# Substitutions in a nanobody against a Micrococcales 5'-nucleotidase

The target is a 5'-nucleotidase from Micrococcales, possibly a single domain of it, and the binder is a 120-residue nanobody. All structures and outcomes here are computational predictions, untested by experiment.

Target sequence: MRVLITNDDGIDSPGLVTLAHVAADAGHDVIVAAPNRQYSGYSAALSGEAENGVVKTSPGRPDGLREGIESIAVHASPALIAYAAGLGAFGQRPDLLLSGINLGPNVGPAVIHSGTVGAALSASAQGIPALASSIAAEHPKHWDTAYLVLTRAFEWFTSQTQDTRVLNVNIPDVPPAELRGLRAARLATFDVDTDVVNQQIDKLLFRPFASHDVHFEDDTDAGYLARGWATMSLLRSHSHDDGAVVLPGFDTESEEVRR

Starting design: QVQLQESGGGLVQAGGSLRLSCAASGSTFRIKVMGWYRQAPGKQRELLASITKFGTTYYADSVKDRFTISRDNAKNTVYLQINSLKPEDTAVYYCNSKELGEDFGIIDYWGQGTQVTVSS

Here is the predicted structure of the unmutated complex.
Amino acid sequence: MRVLITNDDGIDSPGLVTLAHVAADAGHDVIVAAPNRQYSGYSAALSGEAENGVVKTSPGRPDGLREGIESIAVHASPALIAYAAGLGAFGQRPDLLLSGINLGPNVGPAVIHSGTVGAALSASAQGIPALASSIAAEHPKHWDTAYLVLTRAFEWFTSQTQDTRVLNVNIPDVPPAELRGLRAARLATFDVDTDVVNQQIDKLLFRPFASHDVHFEDDTDAGYLARGWATMSLLRSHSHDDGAVVLPGFDTESEEVRR
Amino acid sequence: QVQLQESGGGLVQAGGSLRLSCAASGSTFRIKVMGWYRQAPGKQRELLASITKFGTTYYADSVKDRFTISRDNAKNTVYLQINSLKPEDTAVYYCNSKELGEDFGIIDYWGQGTQVTVSS
């Protein structure tokens, strides 16, 4: 299959290399197409630069990427890269999109703001099955653990009937000896204010949500991750609720006005 | 099944070097990450270095500048070059391979270990 690898940390992020190699080791045809700069916190924003009516690109290749894997820097947000890929901007339309590996977790409510998850959701919205991946450290040491987890998660993902859901994977930055395994998890329902997020927000004098007694439920992504498990969760793309919307009076007035 | 066979241990004087080998056999396609560990008497087993199928490495801080992990995929063999040896490096050295099973649990494969003894 044709697999596109992207992220929100940019073309030089070491996480791209591990993720690209997971897909290549599974026998797929891999291209890396990642932003020319960081787009953290961009969610599914469609932002970029055009040149001659197409998204602007430049040479770019992360250190350590195996020879023979195609790589390009793209002057666009990760969600726009995913959208443009679905239109053939980087050659053959991808059969799969993998986003990450993000430097820092994307758990619970934080998924809505993630450029990593946003790229995967943008691909899924175009009918391209997608996986988002994150390692729970700002400066990860354990790309070996990430490779171990993602090889298995990717194998599972490609064995499933594809739909509009995105697989979201979070990996603890622990040695392989300390990894407990991989769990299916629901999203945490509390505001997950980590020390990393709080430190960055402090620069803006933003007071974090009061989290002093916040605990993570055992079967959530945040809960498992805190206890040394890797996690995977299926995320739905945007859709309506099938529940009936009954507008009092409007249907009667609308029929009378349709004249 | 994955089976691991260590070799290359022995007695060496302080400041010396050894090259440990770990040959993998059996269902070697299941190998994702291989690692070298050691266990000194009365101490817990510690991870020294790991390497992925395509050569991404990790080193513990205690050995980062003295030890080098490498692999030969054609021989299904992983090596640990251990340099500038100190008496505190005396331990049994173990090769390990890890995978996630069908139930997403950890499956470990261990070799029997090879003794390294560093004399002063």

Numbering runs sequentially along each chain, without an antibody scheme.

The starting nanobody sits across the target's helix at D144 to R152. In CDR1, K32 and V33 rest on this helix. In CDR2, S50 hydrogen-bonds to target D144, while F54 reaches target H21, D25 and R66. In CDR3, F104 lies against target R152, W156, L182 and M232, and I106 covers the target loop at L179 to G181. Framework residue Y37 touches target A177.

Each trial makes substitutions in the working design, the best so far, and is compared with it.

## Trial 1: S50G/F104Y

With S50G/F104Y, predicted binding is reduced. Glycine has no hydroxyl to bond with target D144. Y104 keeps its backbone hydrogen bond to target L182 but loses W156 and M232, perhaps because its hydroxyl suits those nonpolar neighbours poorly. Either substitution could be responsible, and neither is kept.

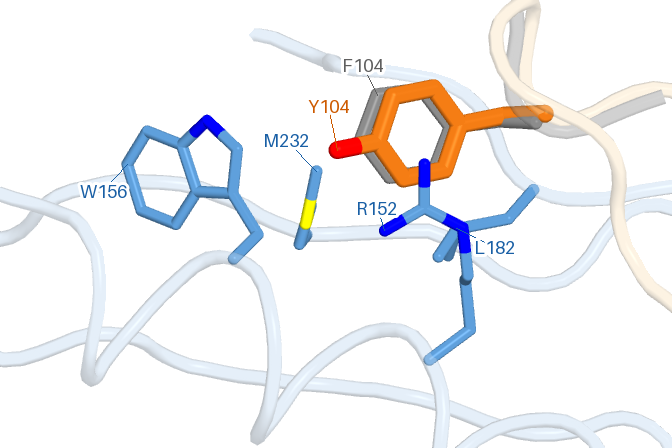
F104Y beside target R152, W156, L182 and M232, with the old side chain gray, the new one orange and target residues blue. Each close-up shows one of several predicted models, with close polar atoms joined by dashes; a bond that most other predictions lack is treated as absent in the text.

## Trial 2: V33M

V33M leaves predicted binding essentially unchanged. Methionine adds target Y147 to valine's contacts with D144 and L148, but binder K32 loses Y147 and binder T52 loses D144. The gains and losses may cancel, and valine stays.

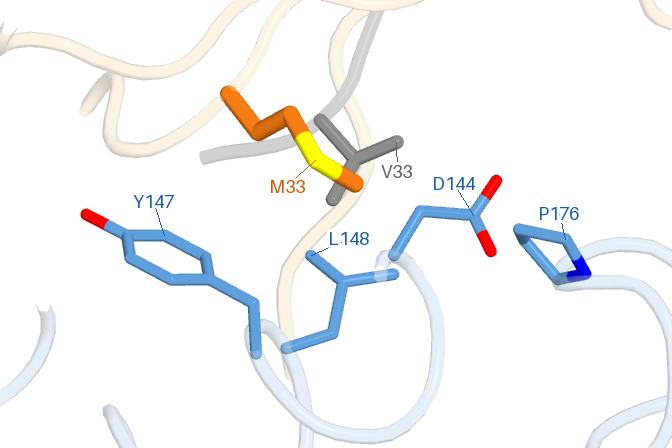
V33M with target D144, Y147, L148 and P176.

## Trial 3: V33I/L100S

The V33I/L100S variant is far inferior by the score and is discarded. It has no reliable pose from which to read contacts. L100 in CDR3 had rested on target V149, R152 and L182, a surface that small, polar serine would probably cover poorly, but isoleucine may share the blame.

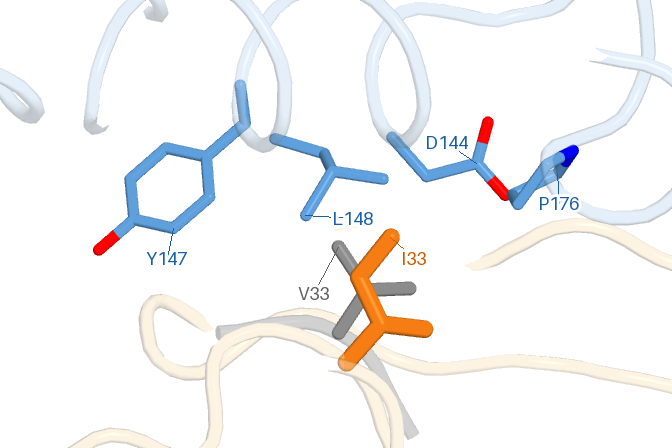
V33I with target D144, Y147, L148 and P176.

## Trial 4: V33L

V33L improves predicted binding and enters the working design. Leucine keeps target D144 but loses L148, so the benefit may come from a shift in how the nanobody sits. Binder T56 now hydrogen-bonds to target H21, Y58 meets target W143, and framework L47 meets target P176, although Y37 leaves target A177.

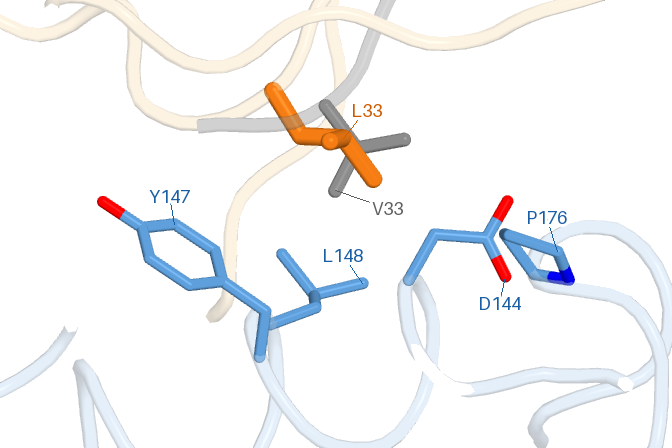
V33L with target D144, Y147, L148 and P176.

## Trial 5: F54K/I106E

Predicted binding falls sharply with F54K/I106E, which is dropped. No dependable pose emerges. Binder F54 had touched target D25, and I106 the L179 to G181 loop. Burying a charge is costly without a well-placed partner, which may be the problem at either site.

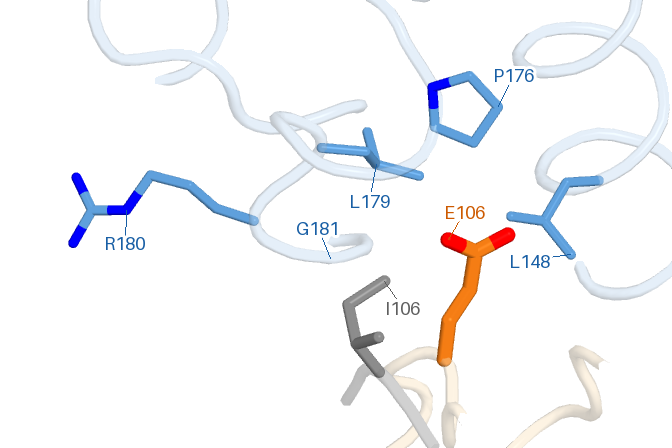
I106E, laid onto the earlier design's pose, with target L148, P176, L179, R180 and G181.

## Trial 6: L33I/Y58R

L33I/Y58R proves far inferior by the score and is set aside. I33 still touches target D144. At CDR2 position 58, arginine trades the ring's contacts with target W143 and D144 for H142 and a hydrogen bond to the K141 backbone. Binder T56 also loses its bond to target H21. Isoleucine at 33 has now appeared in two poor variants, but never alone.

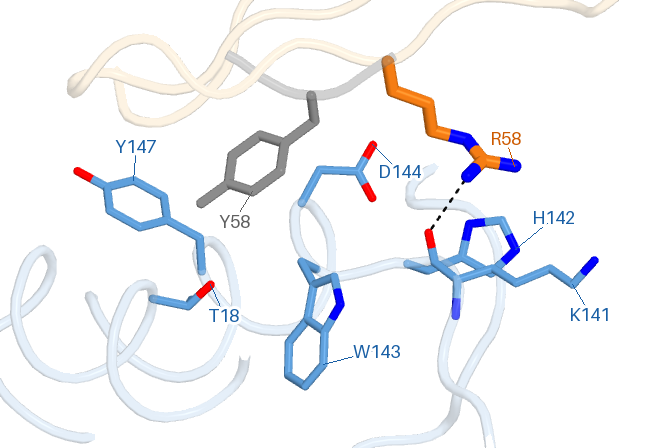
Y58R with target T18, K141, H142, W143, D144 and Y147.

## Trial 7: K53Y

K53Y makes no appreciable difference to predicted binding. In the current pose, neither lysine nor tyrosine at this CDR2 position touches the target consistently, which probably explains the tolerance. Lysine stays.

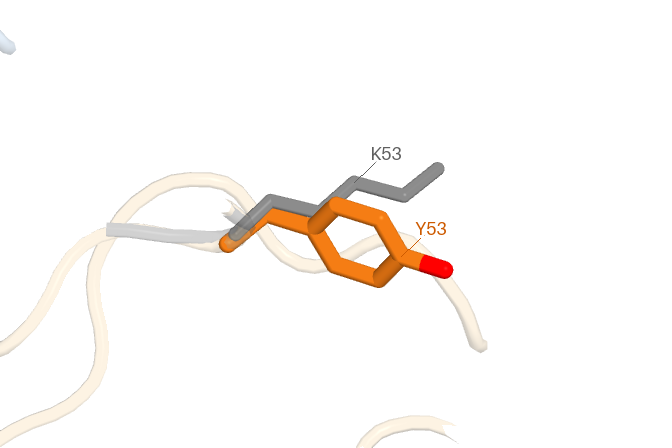
A close-up of K53Y, with no target residue near enough to draw.

## Trial 8: K98Y/E99S

The CDR3 pair K98Y/E99S is superior by the score, and both substitutions are carried forward. Y98 retains lysine's contacts with target L148 and P176 and adds a hydrogen bond to the A177 backbone. Binder Y37 also bonds to that backbone, and Y58 to target T18. Position 99 only grazes target L148 before and after. Two charges disappear as these bonds form, so the credit cannot be assigned.

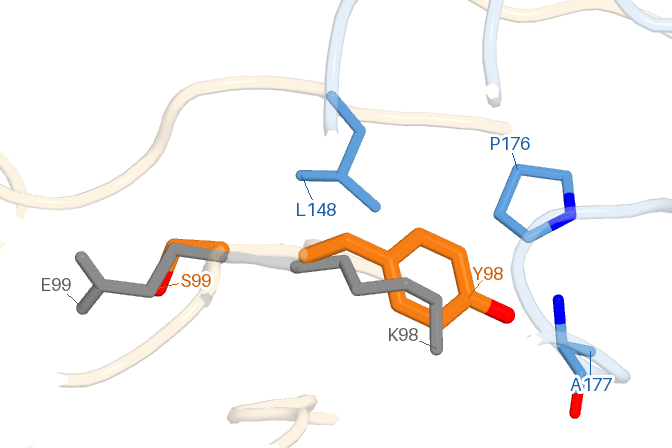
K98Y/E99S with target L148, P176 and A177.

## Trial 9: S50K/Y98F

S50K/Y98F greatly reduces predicted binding and is not kept. K50 replaces serine's hydrogen bond to target D144 with a salt bridge. F98 keeps the ring's contacts but cannot bond to target A177. Binder Y37 also loses A177, and L33 loses target P176. The new charge pair apparently cannot offset the disruption along this edge.

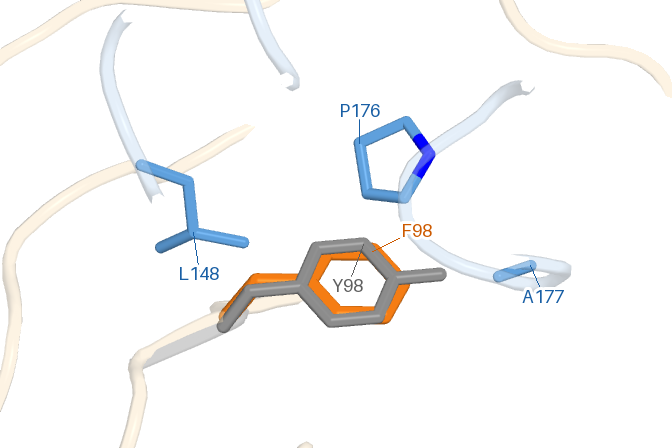
Y98F with target L148, P176 and A177.

## Trial 10: K32Y/Y98K

By the score, K32Y/Y98K is level with the working design, which stands. Y32 spreads from target T151 onto L148 and R152. Meanwhile, binder positions 98 and 37 lose their bonds to target A177, and Y58 loses target T18. The broader CDR1 contact may compensate, or those bonds may be worth little.

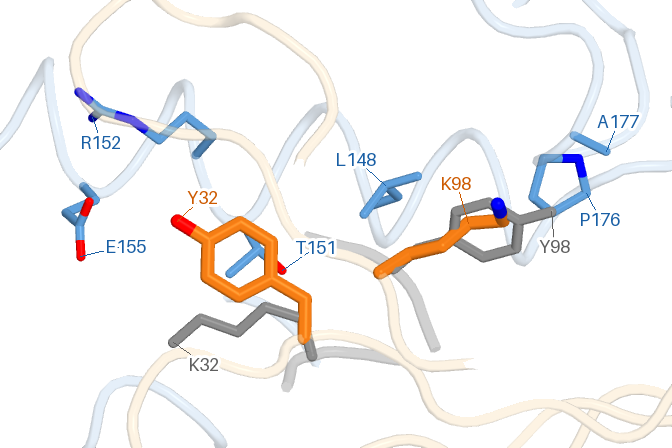
K32Y/Y98K with target L148, T151, R152, E155, P176 and A177.

## Trial 11: Y58N/F104L

For Y58N/F104L, predicted binding is much reduced, so both aromatic residues stay. N58 hydrogen-bonds to target D144 but gives up T18 and W143. L104 holds target R152 and L182 yet no longer reaches W156 or M232. Both smaller side chains cover less of the target, and either could account for the drop.

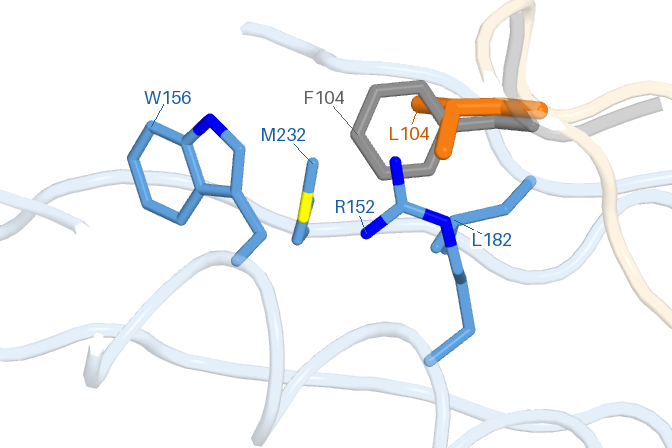
F104L with target R152, W156, L182 and M232.

## Trial 12: G105S

Predicted binding holds steady with G105S. Neither residue at this CDR3 position makes lasting target contact, and a new contact between binder Y58 and target Y147 brings no clear benefit. Glycine is retained.

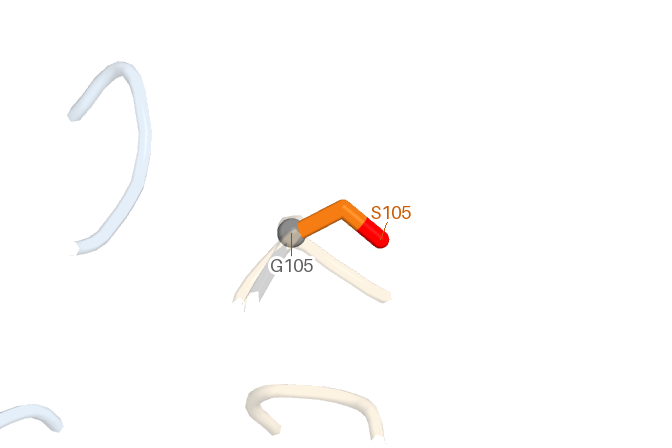
A close-up of G105S, with no target residue in drawing range.

## Trial 13: I31N

I31N is inferior by the score and is rejected. Neither side chain consistently touches the target, so direct contacts do not explain this. Binder K32 loses target T151 and Y37 loses its bond to target A177, hinting that isoleucine helps hold CDR1 in shape.

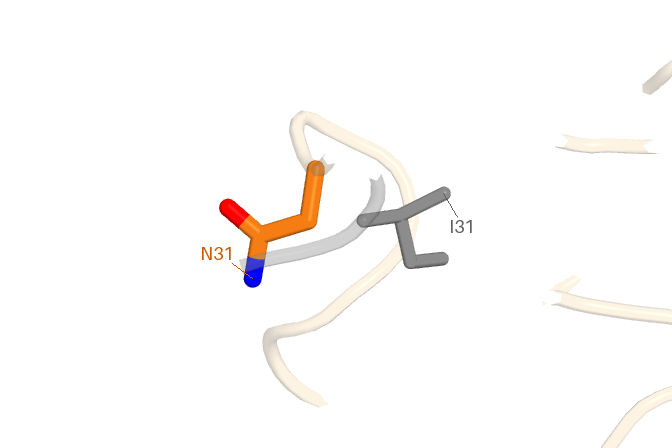
A close-up of I31N, with no target residue close enough to show.

## Trial 14: S50R

S50R reduces predicted binding, so serine remains. Arginine forms a salt bridge with target D144 and reaches P176, but binder L33 loses P176 and Y37 loses target A177. The same losses appeared in the variant carrying K50, suggesting that long, positively charged side chains here displace their neighbours.

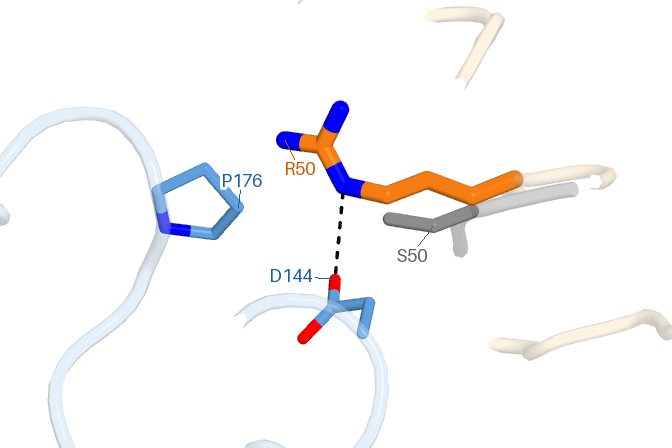
S50R with target D144 and P176.

## Trial 15: Y98A

With Y98A, predicted binding is improved, and alanine joins the working design. It gives up tyrosine's contacts with target P176 and A177 and only brushes L148, while binder Y37 keeps its bond to A177. The contacts do not explain the gain. A small residue may ease crowding, and the hydrogen bond from Y98 appears dispensable.

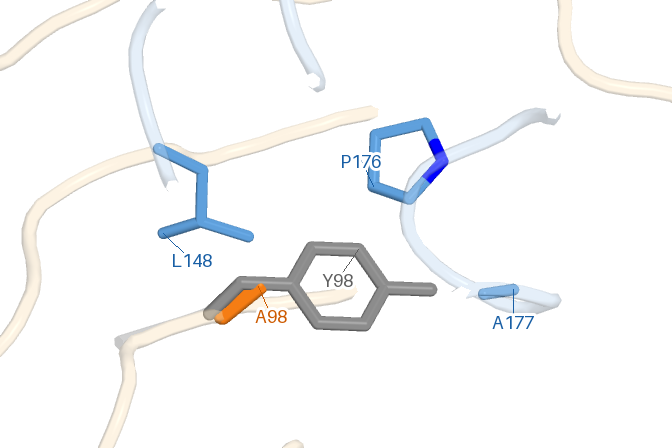
Y98A with target L148, P176 and A177.

## Trial 16: S99I

S99I is neither superior nor inferior by the score, and serine is kept. Isoleucine loses the faint contact with target L148. Binder L100 trades target L182 for L148 and V149, a rearrangement with no evident net benefit.

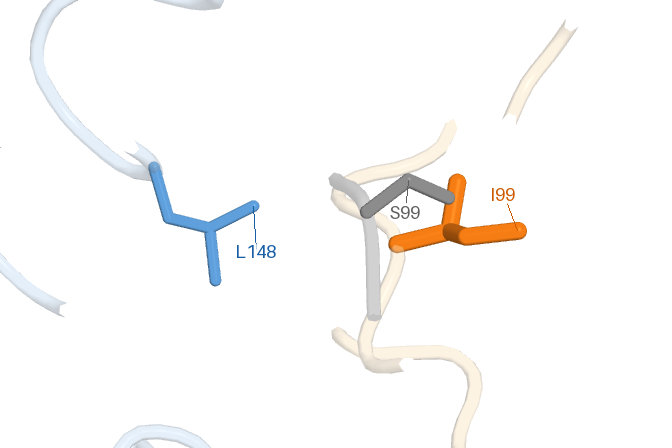
S99I with target L148.

## Trial 17: F104I

F104I causes a large drop in predicted binding and is not adopted. Isoleucine keeps its contact and backbone hydrogen bond with target L182 but loses R152, W156 and M232. Since this substitution comes alone, it supports the inference that hydrophobicity is insufficient here and that the flat phenyl ring is what spans the patch.

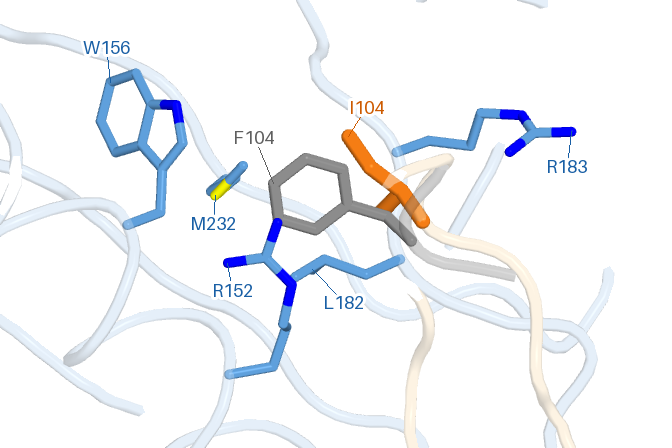
F104I with target R152, W156, L182, R183 and M232.

## The resulting design

The best design overall carries V33L, K98A and E99S relative to the start. It is far superior to the starting design by the score, and its interface is predicted with confidence.

Final design: QVQLQESGGGLVQAGGSLRLSCAASGSTFRIKLMGWYRQAPGKQRELLASITKFGTTYYADSVKDRFTISRDNAKNTVYLQINSLKPEDTAVYYCNSASLGEDFGIIDYWGQGTQVTVSS

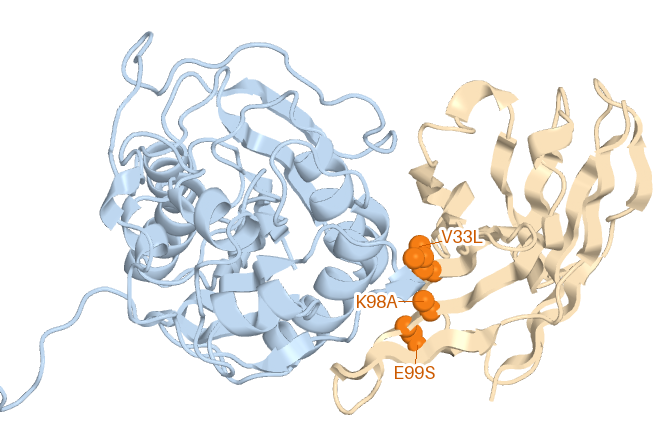
The whole final complex, with the target pale blue, the binder pale orange and side chains that differ from the start as orange spheres.

## What this target wants from a binder

The predictions favor phenylalanine at binder position 104, spanning target R152, W156, L182 and M232. Every replacement tried loses W156 and M232. Nearby, they favor keeping nonpolar L100 and I106 against the target's L179 to L182 stretch, although both were altered only in pairs.

Around target D144, the favored arrangement is leucine at binder 33 and a small hydrogen-bonding serine at 50. Tyrosine at 58 links target W143 and T18, and F54 rests on target D25, with support for both again coming from paired substitutions. At target A177, binder Y37 supplies the hydrogen bond, and alanine does best among the residues tried at 98. Binder positions 53, 99 and 105 tolerate the single substitutions tested, whereas I31 is worth keeping despite its lack of steady contact.

The predictions argue against long basic side chains at 50, even when they form a salt bridge, against giving up the ring at 104, and, more tentatively, against putting polar or charged residues in place of the interface's nonpolar ones.